Client: The target is an Immunity 7 family protein from an unclassified Streptomyces, possibly just one domain: MYEFHGWFGISEDPYEDDAQSLRSGVEELRARIGTVQWSSSCKVVLDVFNGLPVVTAAGQTNHKGYEAEQLDELVAYIARRFPGSWGLLHDRSDEGDLPNADNAFRVRVMRRGGESRSASIPSSRRAIR

The starting antibody Fv: VH: DVQLQESGPGLVKPSQSLSLTCTVTGYSLTKHSFWNWIRQFPGNKLEWMGYIRGGGSTQYNPSLKSRISITRDTSKNQFFLQLNSVTTEDTATYYCAIEIGPTYYWGQGTLVTVSA VL: DIVLTQSPTIMSVSPGEKVTLTCSASSSVSKFLLYWYQQKPGSSPKVWIYSASTLASGVPARFSGSGSGTSYSLTISSMEAEDAASYFCLQIYSYPDTFGGGTKLELK

Backbone model:
Amino acid sequence: MYEFHGWFGISEDPYEDDAQSLRSGVEELRARIGTVQWSSSCKVVLDVFNGLPVVTAAGQTNHKGYEAEQLDELVAYIARRFPGSWGLLHDRSDEGDLPNADNAFRVRVMRRGGESRSASIPSSRRAIR
Amino acid sequence: DVQLQESGPGLVKPSQSLSLTCTVTGYSLTKHSFWNWIRQFPGNKLEWMGYIRGGGSTQYNPSLKSRISITRDTSKNQFFLQLNSVTTEDTATYYCAIEIGPTYYWGQGTLVTVSA
Amino acid sequence: DIVLTQSPTIMSVSPGEKVTLTCSASSSVSKFLLYWYQQKPGSSPKVWIYSASTLASGVPARFSGSGSGTSYSLTISSMEAEDAASYFCLQIYSYPDTFGGGTKLELK
């Protein structure tokens, strides 16, 4: 089983966006997300919330494969084309193919204007019963 | 129209530093984009050297990391390449290029020869 | 580093023939961050195809691009004299950005 959850606020500039340029880029990004054959158990969409374009992603598949690859491609695309963007993607696999992966989420962080790739940090809270 | 022009010395001696300027017109370097230096060797092989971004952060090709510096002067709408400790293997045509969304705008290129 | 391999280095093609140029990656690359450049002698490279398959502005409709993962191609449906140039692939998916070695396309 492979499971993922995340979102990214979309921005071309960490300080100030040009509204016309951003609108054009957002439509391109929406079209590219739409070209991917996502499994019916997955939802990856671009919506606008209070004027903020946001990519939301959630899903579960039987095995880590195509969707994980498409998510990696999407994150790299957003980081390169929309370098003001920020957000989180966390995923897990019960097959032990992620770092420290048994029942832990890998958390990937996109930072505004940053060059750093997200670090894989298993973080789980045991407080909920 | 976005236009880029490389300038600097065409001849540099081994062990010295190579310094180039890219002057940009038709696009403000205060806007968000990737401002790249790319070189083309004799034999046409292309190498991405690095970029500087709108916020001033840089990314360099690891093959050049200890020798390269990319900086900018937004008041003059210019960005700069410095490559230290050059050898004859650094002889190439040097391009500046601005990456804006899916497209690139390239300068005309300037040949730099490293020779005694 | 992702190595992009273009072979052959030189290709000679008669007018009107179909041309297929290939770019092979040492590991998987996002097609959205895969470029093709055209370069004529004495000129800087120009973006010809971006996102593996989208033609840059002003590129003739006889050009097309395809591929995913480790295998990409640029196709010219009918070779014309103005298409003689060097063609490079570029990936910007994984740092460092890397170019293919190029294929010089000549008219027979």
């Amino acid at each position: 089983m492979y499971e993922f959850h995340g979102w990214f606020g979309i921005s071309e500039d960490p300080y100030e966006d040009d509204a016309q340029s951003l609108r054009s880029g957002v439509e391109e990004l929406r079209a590219r997300i739409g070209t991917v054959q996502w499994s019916s158990s997955c939802k990856v969409v671009l919506d606008v919330f209070n004027g903020l374009p946001v990519v939301t992603a959630a899903g579960q598949t039987n095995h880590k494969g195509y969707e994980a690859e498409q998510l990696d491609e999407l994150v790299a695309y957003i980081a390169r084309r929309f370098p003001g963007s920020w957000g989180l993607l966390h995923d897990r696999s019960d097959e032990g193919d992620l770092p420290n992966a048994d029942n832990a989420f890998r958390v990937r962080v996109m930072r505004r204007g940053g060059e750093s790739r997200s670090a894989s940090i298993p973080s789980s809270r045991r407080a909920i019963r | 129209d976005v236009q880029l022009q490389e300038s600097g010395p065409g001849l540099v001696k081994p062990s010295q530093s190579l310094s180039l300027t890219c002057t940009v017109t038709g696009y403000s370097l205060t806007k968000h984009s990737f401002w790249n230096w790319i070189r083309q060797f004799p034999g046409n092989k292309l190498e991405w050297m690095g970029y500087i971004r709108g916020g001033g952060s840089t990314q360099y090709n690891p093959s050049l990391k200890s020798r390269i510096s990319i900086t900018r002067d937004t008041s003059k709408n210019q960005f700069f390449l410095q490559l230290n400790s050059v050898t004859t293997e650094d002889t190439a045509t040097y391009y500046c290029a601005i990456e804006i969304g899916p497209t690139y705008y390239w300068g005309q290129g300037t040949l730099v020869t490293v020779s005694a | 580093d992702i190595v992009l391999t273009q072979s052959p280095t030189i290709m000679s093609v008669s007018p009107g023939e179909k041309v297929t140029l290939t770019c092979s990656a040492s590991s998987s690359v996002s097609k959205f961050l895969l470029y093709w450049y055209q370069q004529k002698p004495g000129s800087s490279p120009k973006v010809w195809i971006y996102s593996a398959s989208t033609l840059a502005s002003g590129v003739p409709a006889r050009f097309s691009g395809s591929g995913s993962g480790t295998s990409y191609s640029l196709t010219i449906s009918s070779m014309e004299a103005e298409d003689a140039a060097s063609y490079f692939c570029l990936q910007i998916y994984s740092y460092p950005d890397t170019f293919g070695g190029g294929t010089k396309l000549e008219l027979k």

Where do they meet?

Consultant: Mainly along a target helix carrying Glu73, Tyr77, Arg80 and Arg81, with target Arg32 and several loops nearby. Numbering runs sequentially along each chain, rather than by an antibody scheme. Every structure and outcome here is computed, not measured.

Client: Would light p.Ser30Tyr/p.Phe32Asn help or hurt the interaction?

Consultant: Hurt, badly: the prediction finds no reliable binding position. In CDR-L1, Ser30 lay against target Glu73, and Phe32 against target Arg32 and Tyr77. Asparagine probably cannot replace that aromatic surface, though the bulky tyrosine may share the blame.

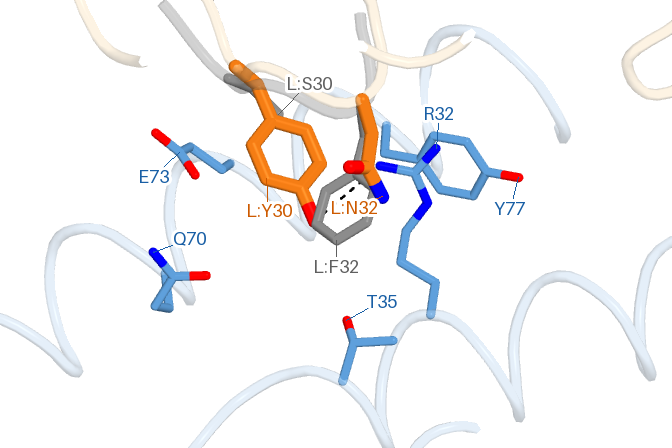
Light p.Ser30Tyr/p.Phe32Asn near target Arg32, Glu73 and Tyr77, with old side chains gray, new ones orange and target residues blue. Only one of the repeated predictions is pictured each time, with dashes for its possible hydrogen bonds; the text goes by what most predictions agree on, which may be fewer bonds.

Client: I'm tempted to drop heavy p.Gly54Lys with light p.Phe32Trp. Would I miss a better binder?

Consultant: Yes, keep it; it is predicted to bind better and becomes the working design. Trp32 retains target Arg32 and Tyr77 and also reaches Val36 and Leu74, so its larger ring plausibly covers more hydrophobic surface. Lys54, in CDR-H2, only grazes target Asp13 and Glu16. The antibody also shifts, losing light Ile92's backbone hydrogen bond to target Arg80, so credit is hard to divide.

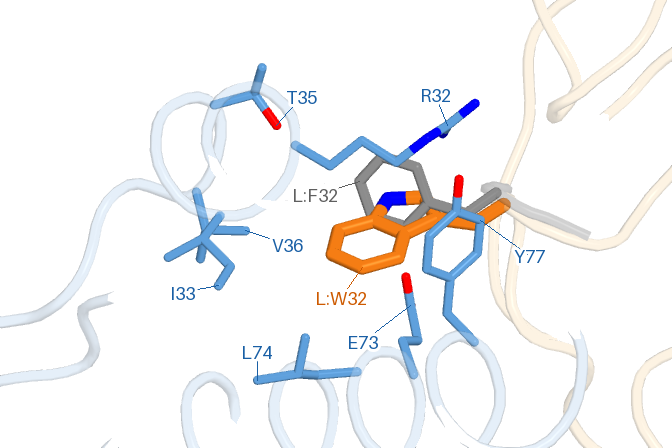
Light p.Phe32Trp among target Arg32, Val36, Leu74 and Tyr77.

Client: Is binding preserved, improved or reduced following heavy p.Gly55Lys with light p.Ser51Arg?

Consultant: Sharply reduced, in a prediction that cannot settle the complex. Gly55 merely brushed target Tyr15, but Ser51, in CDR-L2, hydrogen-bonded to target Arg32. Putting another arginine there could cause crowding and repulsion.

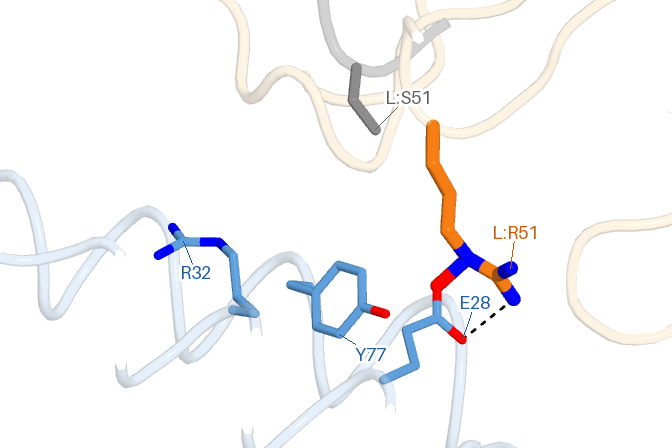
Light p.Ser51Arg beside target Glu28, Arg32 and Tyr77.

Client: If the working design acquires heavy p.Arg53Gly and light p.Trp32Phe, which way would binding move?

Consultant: Far downward, most likely, with no dependable modelled arrangement. Glycine removes the side chain resting on target Pro83, while phenylalanine shrinks the ring that reached target Val36 and Leu74. The starting design docked with phenylalanine, so I suspect losing Arg53 contributes.

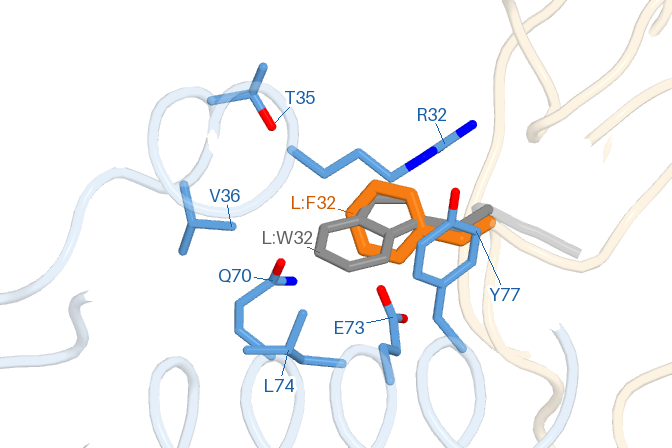
Light p.Trp32Phe facing target Arg32, Val36, Leu74 and Tyr77.

Client: Give me a call on light p.Ser30His/p.Ile92Gln: keep, cut or indifferent?

Consultant: Cut; predicted binding worsens greatly, and the antibody's placement becomes uncertain. Ser30 adjoined target Glu73, and Ile92, in CDR-L3, leaned on target Arg80. Histidine may be too large, or glutamine too polar for the hydrocarbon stem of that arginine.

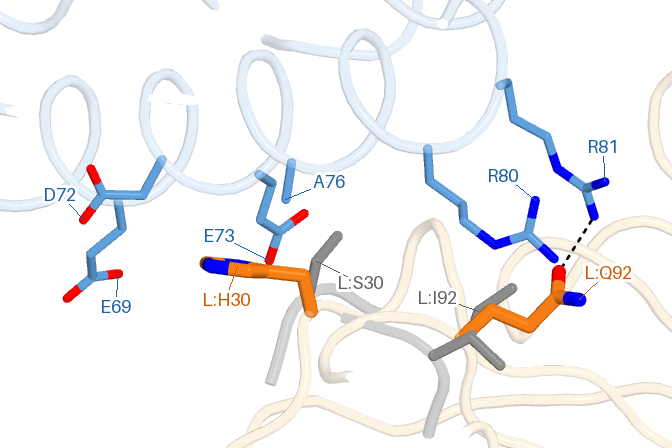
Light p.Ser30His/p.Ile92Gln near target Glu73, Ala76 and Arg80.

Client: Would heavy p.His32Tyr with light p.Trp32Leu help or hurt?

Consultant: Hurt severely, by prediction; no convincing complex emerges. Heavy His32, in CDR-H1, sat against target Glu12 and Pro83. Leucine is hydrophobic but lacks the broad, flat face tryptophan laid between target Arg32 and Tyr77. Either substitution could be responsible.

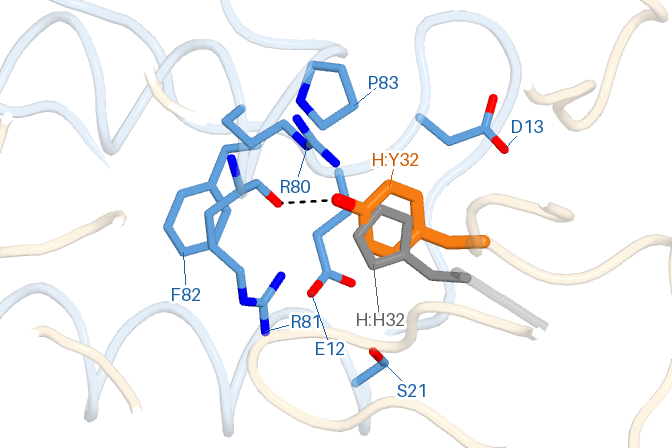
Heavy p.His32Tyr near target Glu12, Asp13 and Pro83.

Client: Would dropping heavy p.His32Arg/p.Phe34Tyr mean missing a better binder?

Consultant: No, it is expected to bind about the same, so the working design stands. Arg32 forms a salt bridge with target Glu12 but gives up Pro83. Tyr34 also leaves Pro83, instead meeting target Arg80 and hydrogen-bonding to its backbone, and light Ile92 regains its own hydrogen bond there. Gains and losses may cancel.

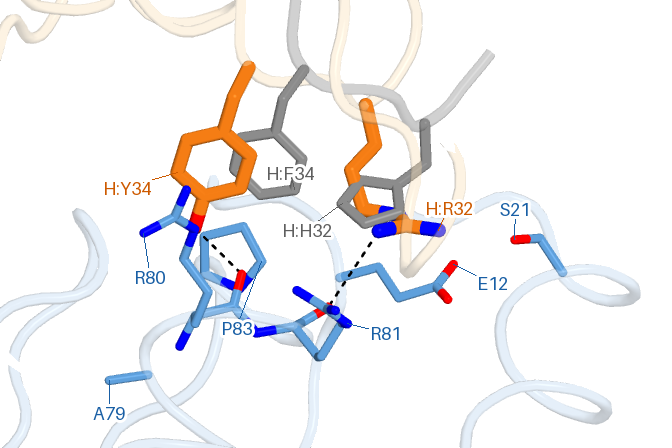
Heavy p.His32Arg/p.Phe34Tyr with target Glu12, Arg80 and Pro83.

Client: Does heavy p.Tyr104Trp with light p.Leu33Val preserve, improve or reduce binding?

Consultant: Predicted binding is greatly reduced, leaving no trustworthy orientation. Tyr104, in CDR-H3, only skimmed target Arg80, whereas Leu33 nestled among target Ala76, Tyr77 and Arg80. The shorter valine may leave a gap, although tryptophan's bulk could also interfere.

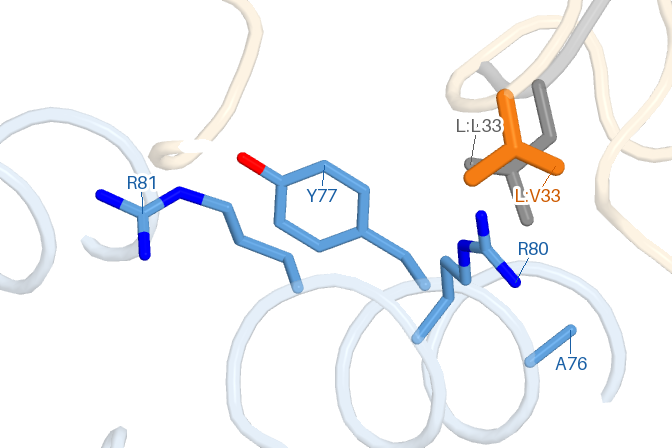
Light p.Leu33Val against target Ala76, Tyr77, Arg80 and Arg81.

Client: Suppose the working design acquires light p.Tyr50Phe/p.Ile92Met. Where does binding go?

Consultant: Probably nowhere; the prediction stays flat, and neither is adopted. Framework position 50 loses only a faint touch with target Arg32. Met92 still lies against target Arg80 and restores the backbone hydrogen bond, suggesting another nonpolar side chain can serve here.

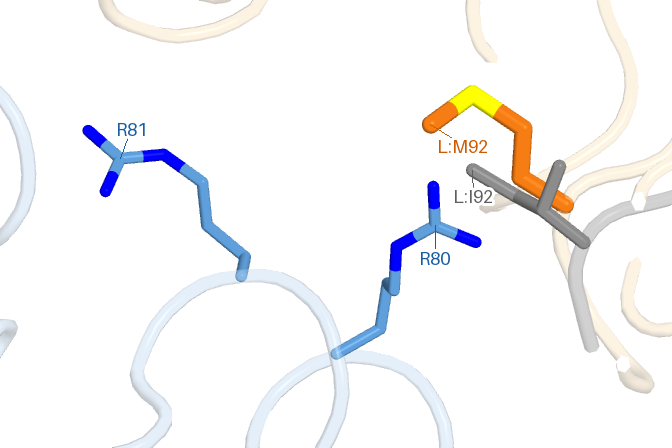
Light p.Ile92Met beside target Arg80 and Arg81.

Client: Heavy p.Lys54Ile with light p.Ile92Asp: keep, cut or indifferent?

Consultant: Cut; computed binding falls steeply, with no credible docking. Aspartate might seem a natural partner for target Arg80, but isoleucine and methionine both offered it nonpolar surface, which may be what this position needs. Ile54 also removes a positive charge near target Asp13 and Glu16, so the cause remains open.

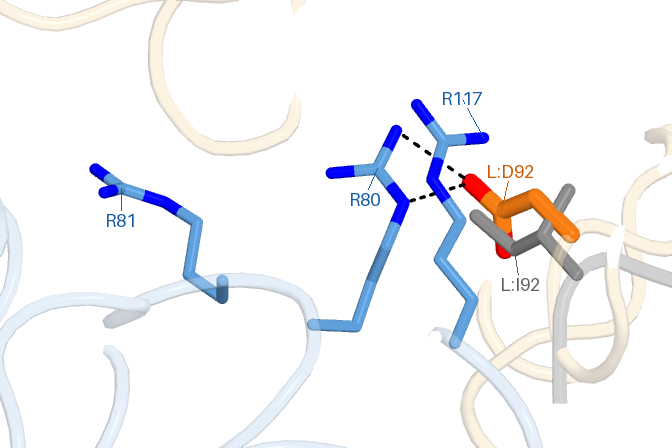
Light p.Ile92Asp near target Arg80, Arg81 and Arg117.

Client: Would heavy p.Gly55Val with light p.Lys31Arg help or hurt?

Consultant: Help, according to the prediction, and both enter the working design. Lys31, in CDR-L1, hardly reached target Glu73; arginine forms a salt bridge with it, perhaps thanks to its longer reach and broad charged tip. Val55 trades a glancing contact with target Tyr15 for equally faint ones with Asp13 and Glu16, and heavy His32 gains a hydrogen bond to target Asp13. The salt bridge is a plausible cause, but isn't isolated.

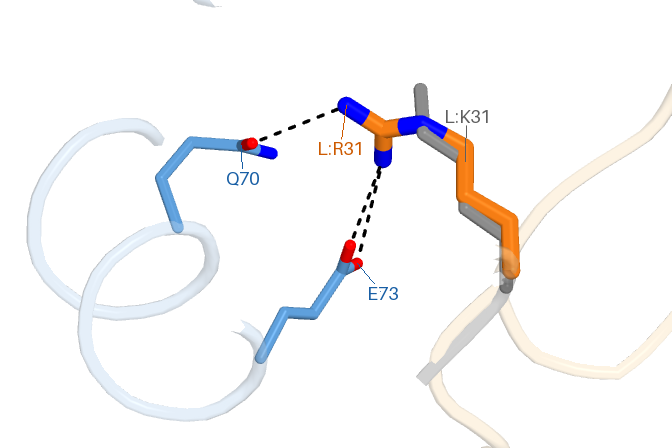
Light p.Lys31Arg with target Gln70 and Glu73.

Client: If I drop light p.Ser51Ala/p.Asp97Trp, do I miss a better binder?

Consultant: No, drop it; predicted binding declines so far that the complex is unresolved. Alanine lacks the hydroxyl that bonded to target Arg32. Tryptophan replaces a small acid at the edge of target Arg80 with a bulky neutral ring. Both plausibly remove a suitable partner for an arginine.

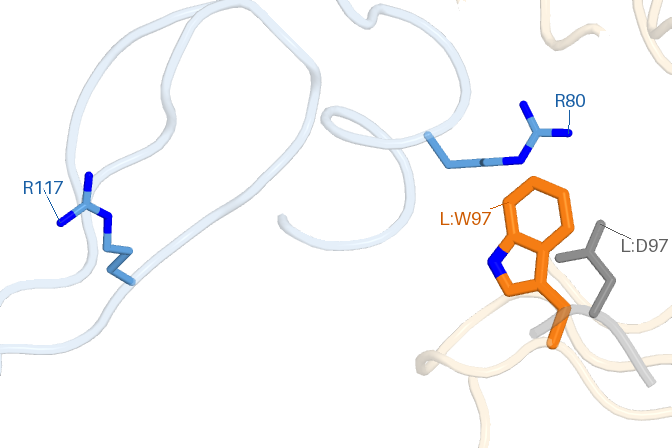
Light p.Asp97Trp near target Arg80 and Arg117.

Client: Is binding preserved, improved or reduced after heavy p.Phe34Tyr with light p.Tyr95Asp?

Consultant: Preserved in the prediction, so we stay with the working design. Tyr34 again leaves target Pro83 for Arg80, hydrogen-bonding to the backbone there and at Ala79. Position 95 loses a marginal contact with target Arg117. Meanwhile heavy His32 and Arg53 lose their bonds to target Asp13, and Arg53 moves to target Gly113. That looks like an even exchange.

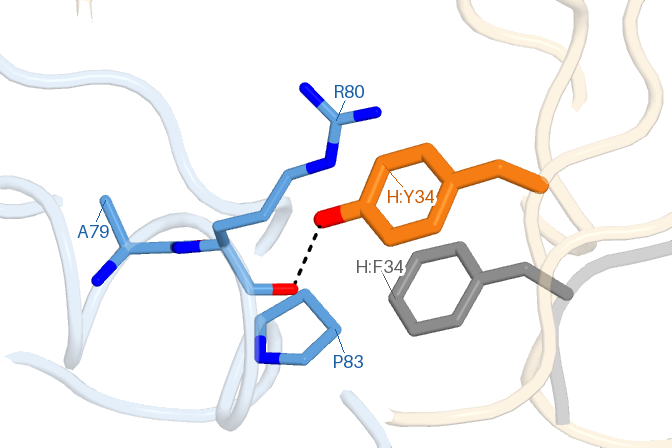
Heavy p.Phe34Tyr beside target Ala79, Arg80 and Pro83.

Client: With heavy p.Pro102Glu and light p.Tyr93Ser added, which direction would binding move?

Consultant: Upward, the prediction says, and this becomes the working design. Pro102, in CDR-H3, scarcely met target Glu28 and Arg81. Glutamate forms salt bridges with target Arg32 and Arg81 and a hydrogen bond with Tyr77, which seem to outweigh the like charge of nearby Glu28. Ser93 mostly withdraws from target Ala76, while light Ser30 and Arg31 engage target Glu73 more closely, so it may contribute too.

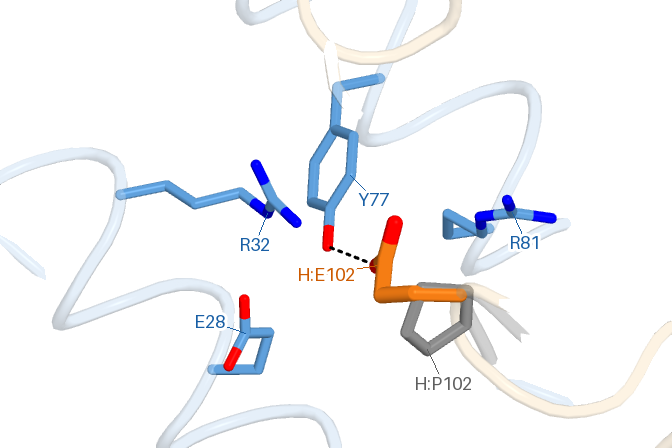
Heavy p.Pro102Glu among target Glu28, Arg32, Tyr77 and Arg81.

Client: Your call on heavy p.His32Tyr with light p.Trp32Phe?

Consultant: Cut; predicted binding worsens. Heavy Tyr32 still touches target Glu12 and Pro83 but lacks histidine's hydrogen bonds to Asp13 and the Arg81 backbone. Light Phe32 keeps target Arg32, Glu73 and Tyr77 but loses Val36 and Leu74. Heavy Lys54 and Val55 also loosen from the target's acidic loop. Both sides appear to suffer.

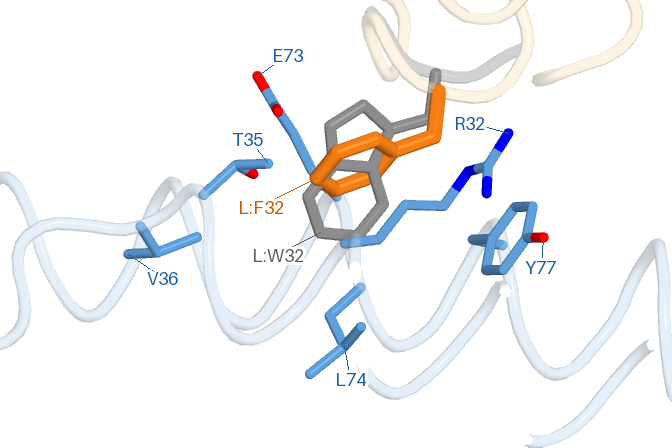
Light p.Trp32Phe with target Arg32, Val36, Leu74 and Tyr77.

Client: Would heavy p.His32Ile/p.Glu99Trp help or hurt?

Consultant: Hurt, by a large predicted margin. Neither new residue holds a steady contact. Histidine's hydrogen bonds vanish, as do the salt bridges from Glu99, in CDR-H3, to target Arg80 and Arg81. Heavy Arg53 also releases target Asp13. Hydrophobic side chains seem poorly suited to these charged surroundings.

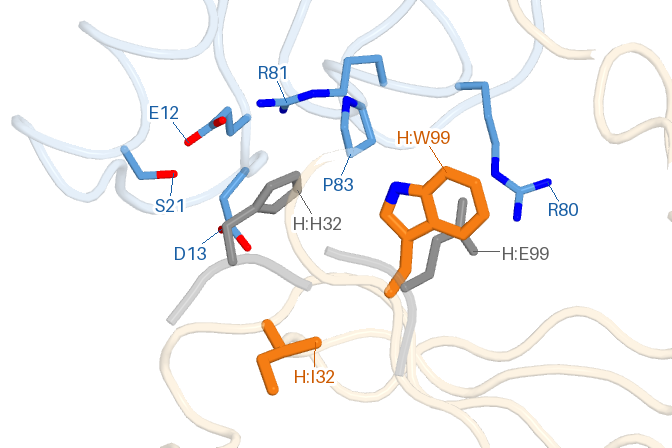
Heavy p.His32Ile/p.Glu99Trp near target Glu12, Asp13, Arg80 and Arg81.

Client: Which design comes out best?

Consultant: The one from round fourteen, carrying heavy p.Gly54Lys/p.Gly55Val/p.Pro102Glu and light p.Lys31Arg/p.Phe32Trp/p.Tyr93Ser. Its modelled interface is confident, and it is predicted to bind far better than the start.

Its sequence: VH: DVQLQESGPGLVKPSQSLSLTCTVTGYSLTKHSFWNWIRQFPGNKLEWMGYIRKVGSTQYNPSLKSRISITRDTSKNQFFLQLNSVTTEDTATYYCAIEIGETYYWGQGTLVTVSA VL: DIVLTQSPTIMSVSPGEKVTLTCSASSSVSRWLLYWYQQKPGSSPKVWIYSASTLASGVPARFSGSGSGTSYSLTISSMEAEDAASYFCLQISSYPDTFGGGTKLELK

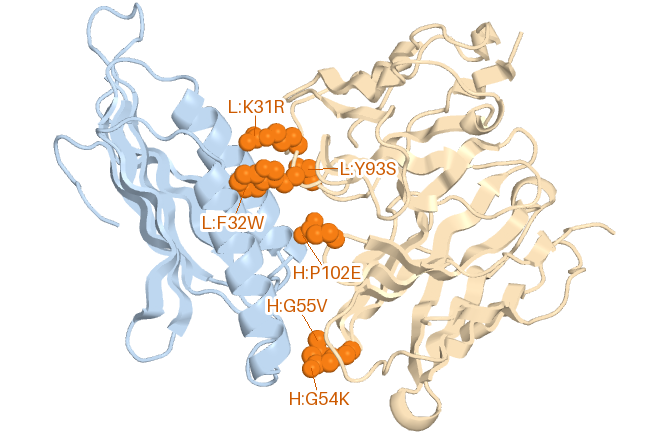
The whole final complex, with the target pale blue, the binder pale orange and side chains differing from the start as orange spheres.

Client: So what does this target want from a binder?

Consultant: The predictions favor matched charges around a nonpolar center, though every round paired substitutions, so individual preferences are inferences. The center is light Trp32, a large aromatic spanning target Arg32, Val36, Leu74 and Tyr77, supported by light Leu33 and a nonpolar isoleucine or methionine at light 92 against target Arg80.

The target's Arg32, Arg80 and Arg81 suit acids at heavy 99 and 102 and light 97, plus hydrogen bonds from light Tyr35 and Ser51. Target Glu73 suits light Arg31 beside a small Ser30. The loop around target Asp13 suits heavy Arg53 and Lys54, with histidine or possibly arginine at heavy 32. Heavy 34 appears to accept phenylalanine or tyrosine.

The predictions argue against shrinking light 32 or 33, enlarging light 30, making light 92 polar, replacing light Ser51, or trading the charged partners for hydrophobic bulk. They also caution against valuing a new hydrogen bond without checking what is lost elsewhere.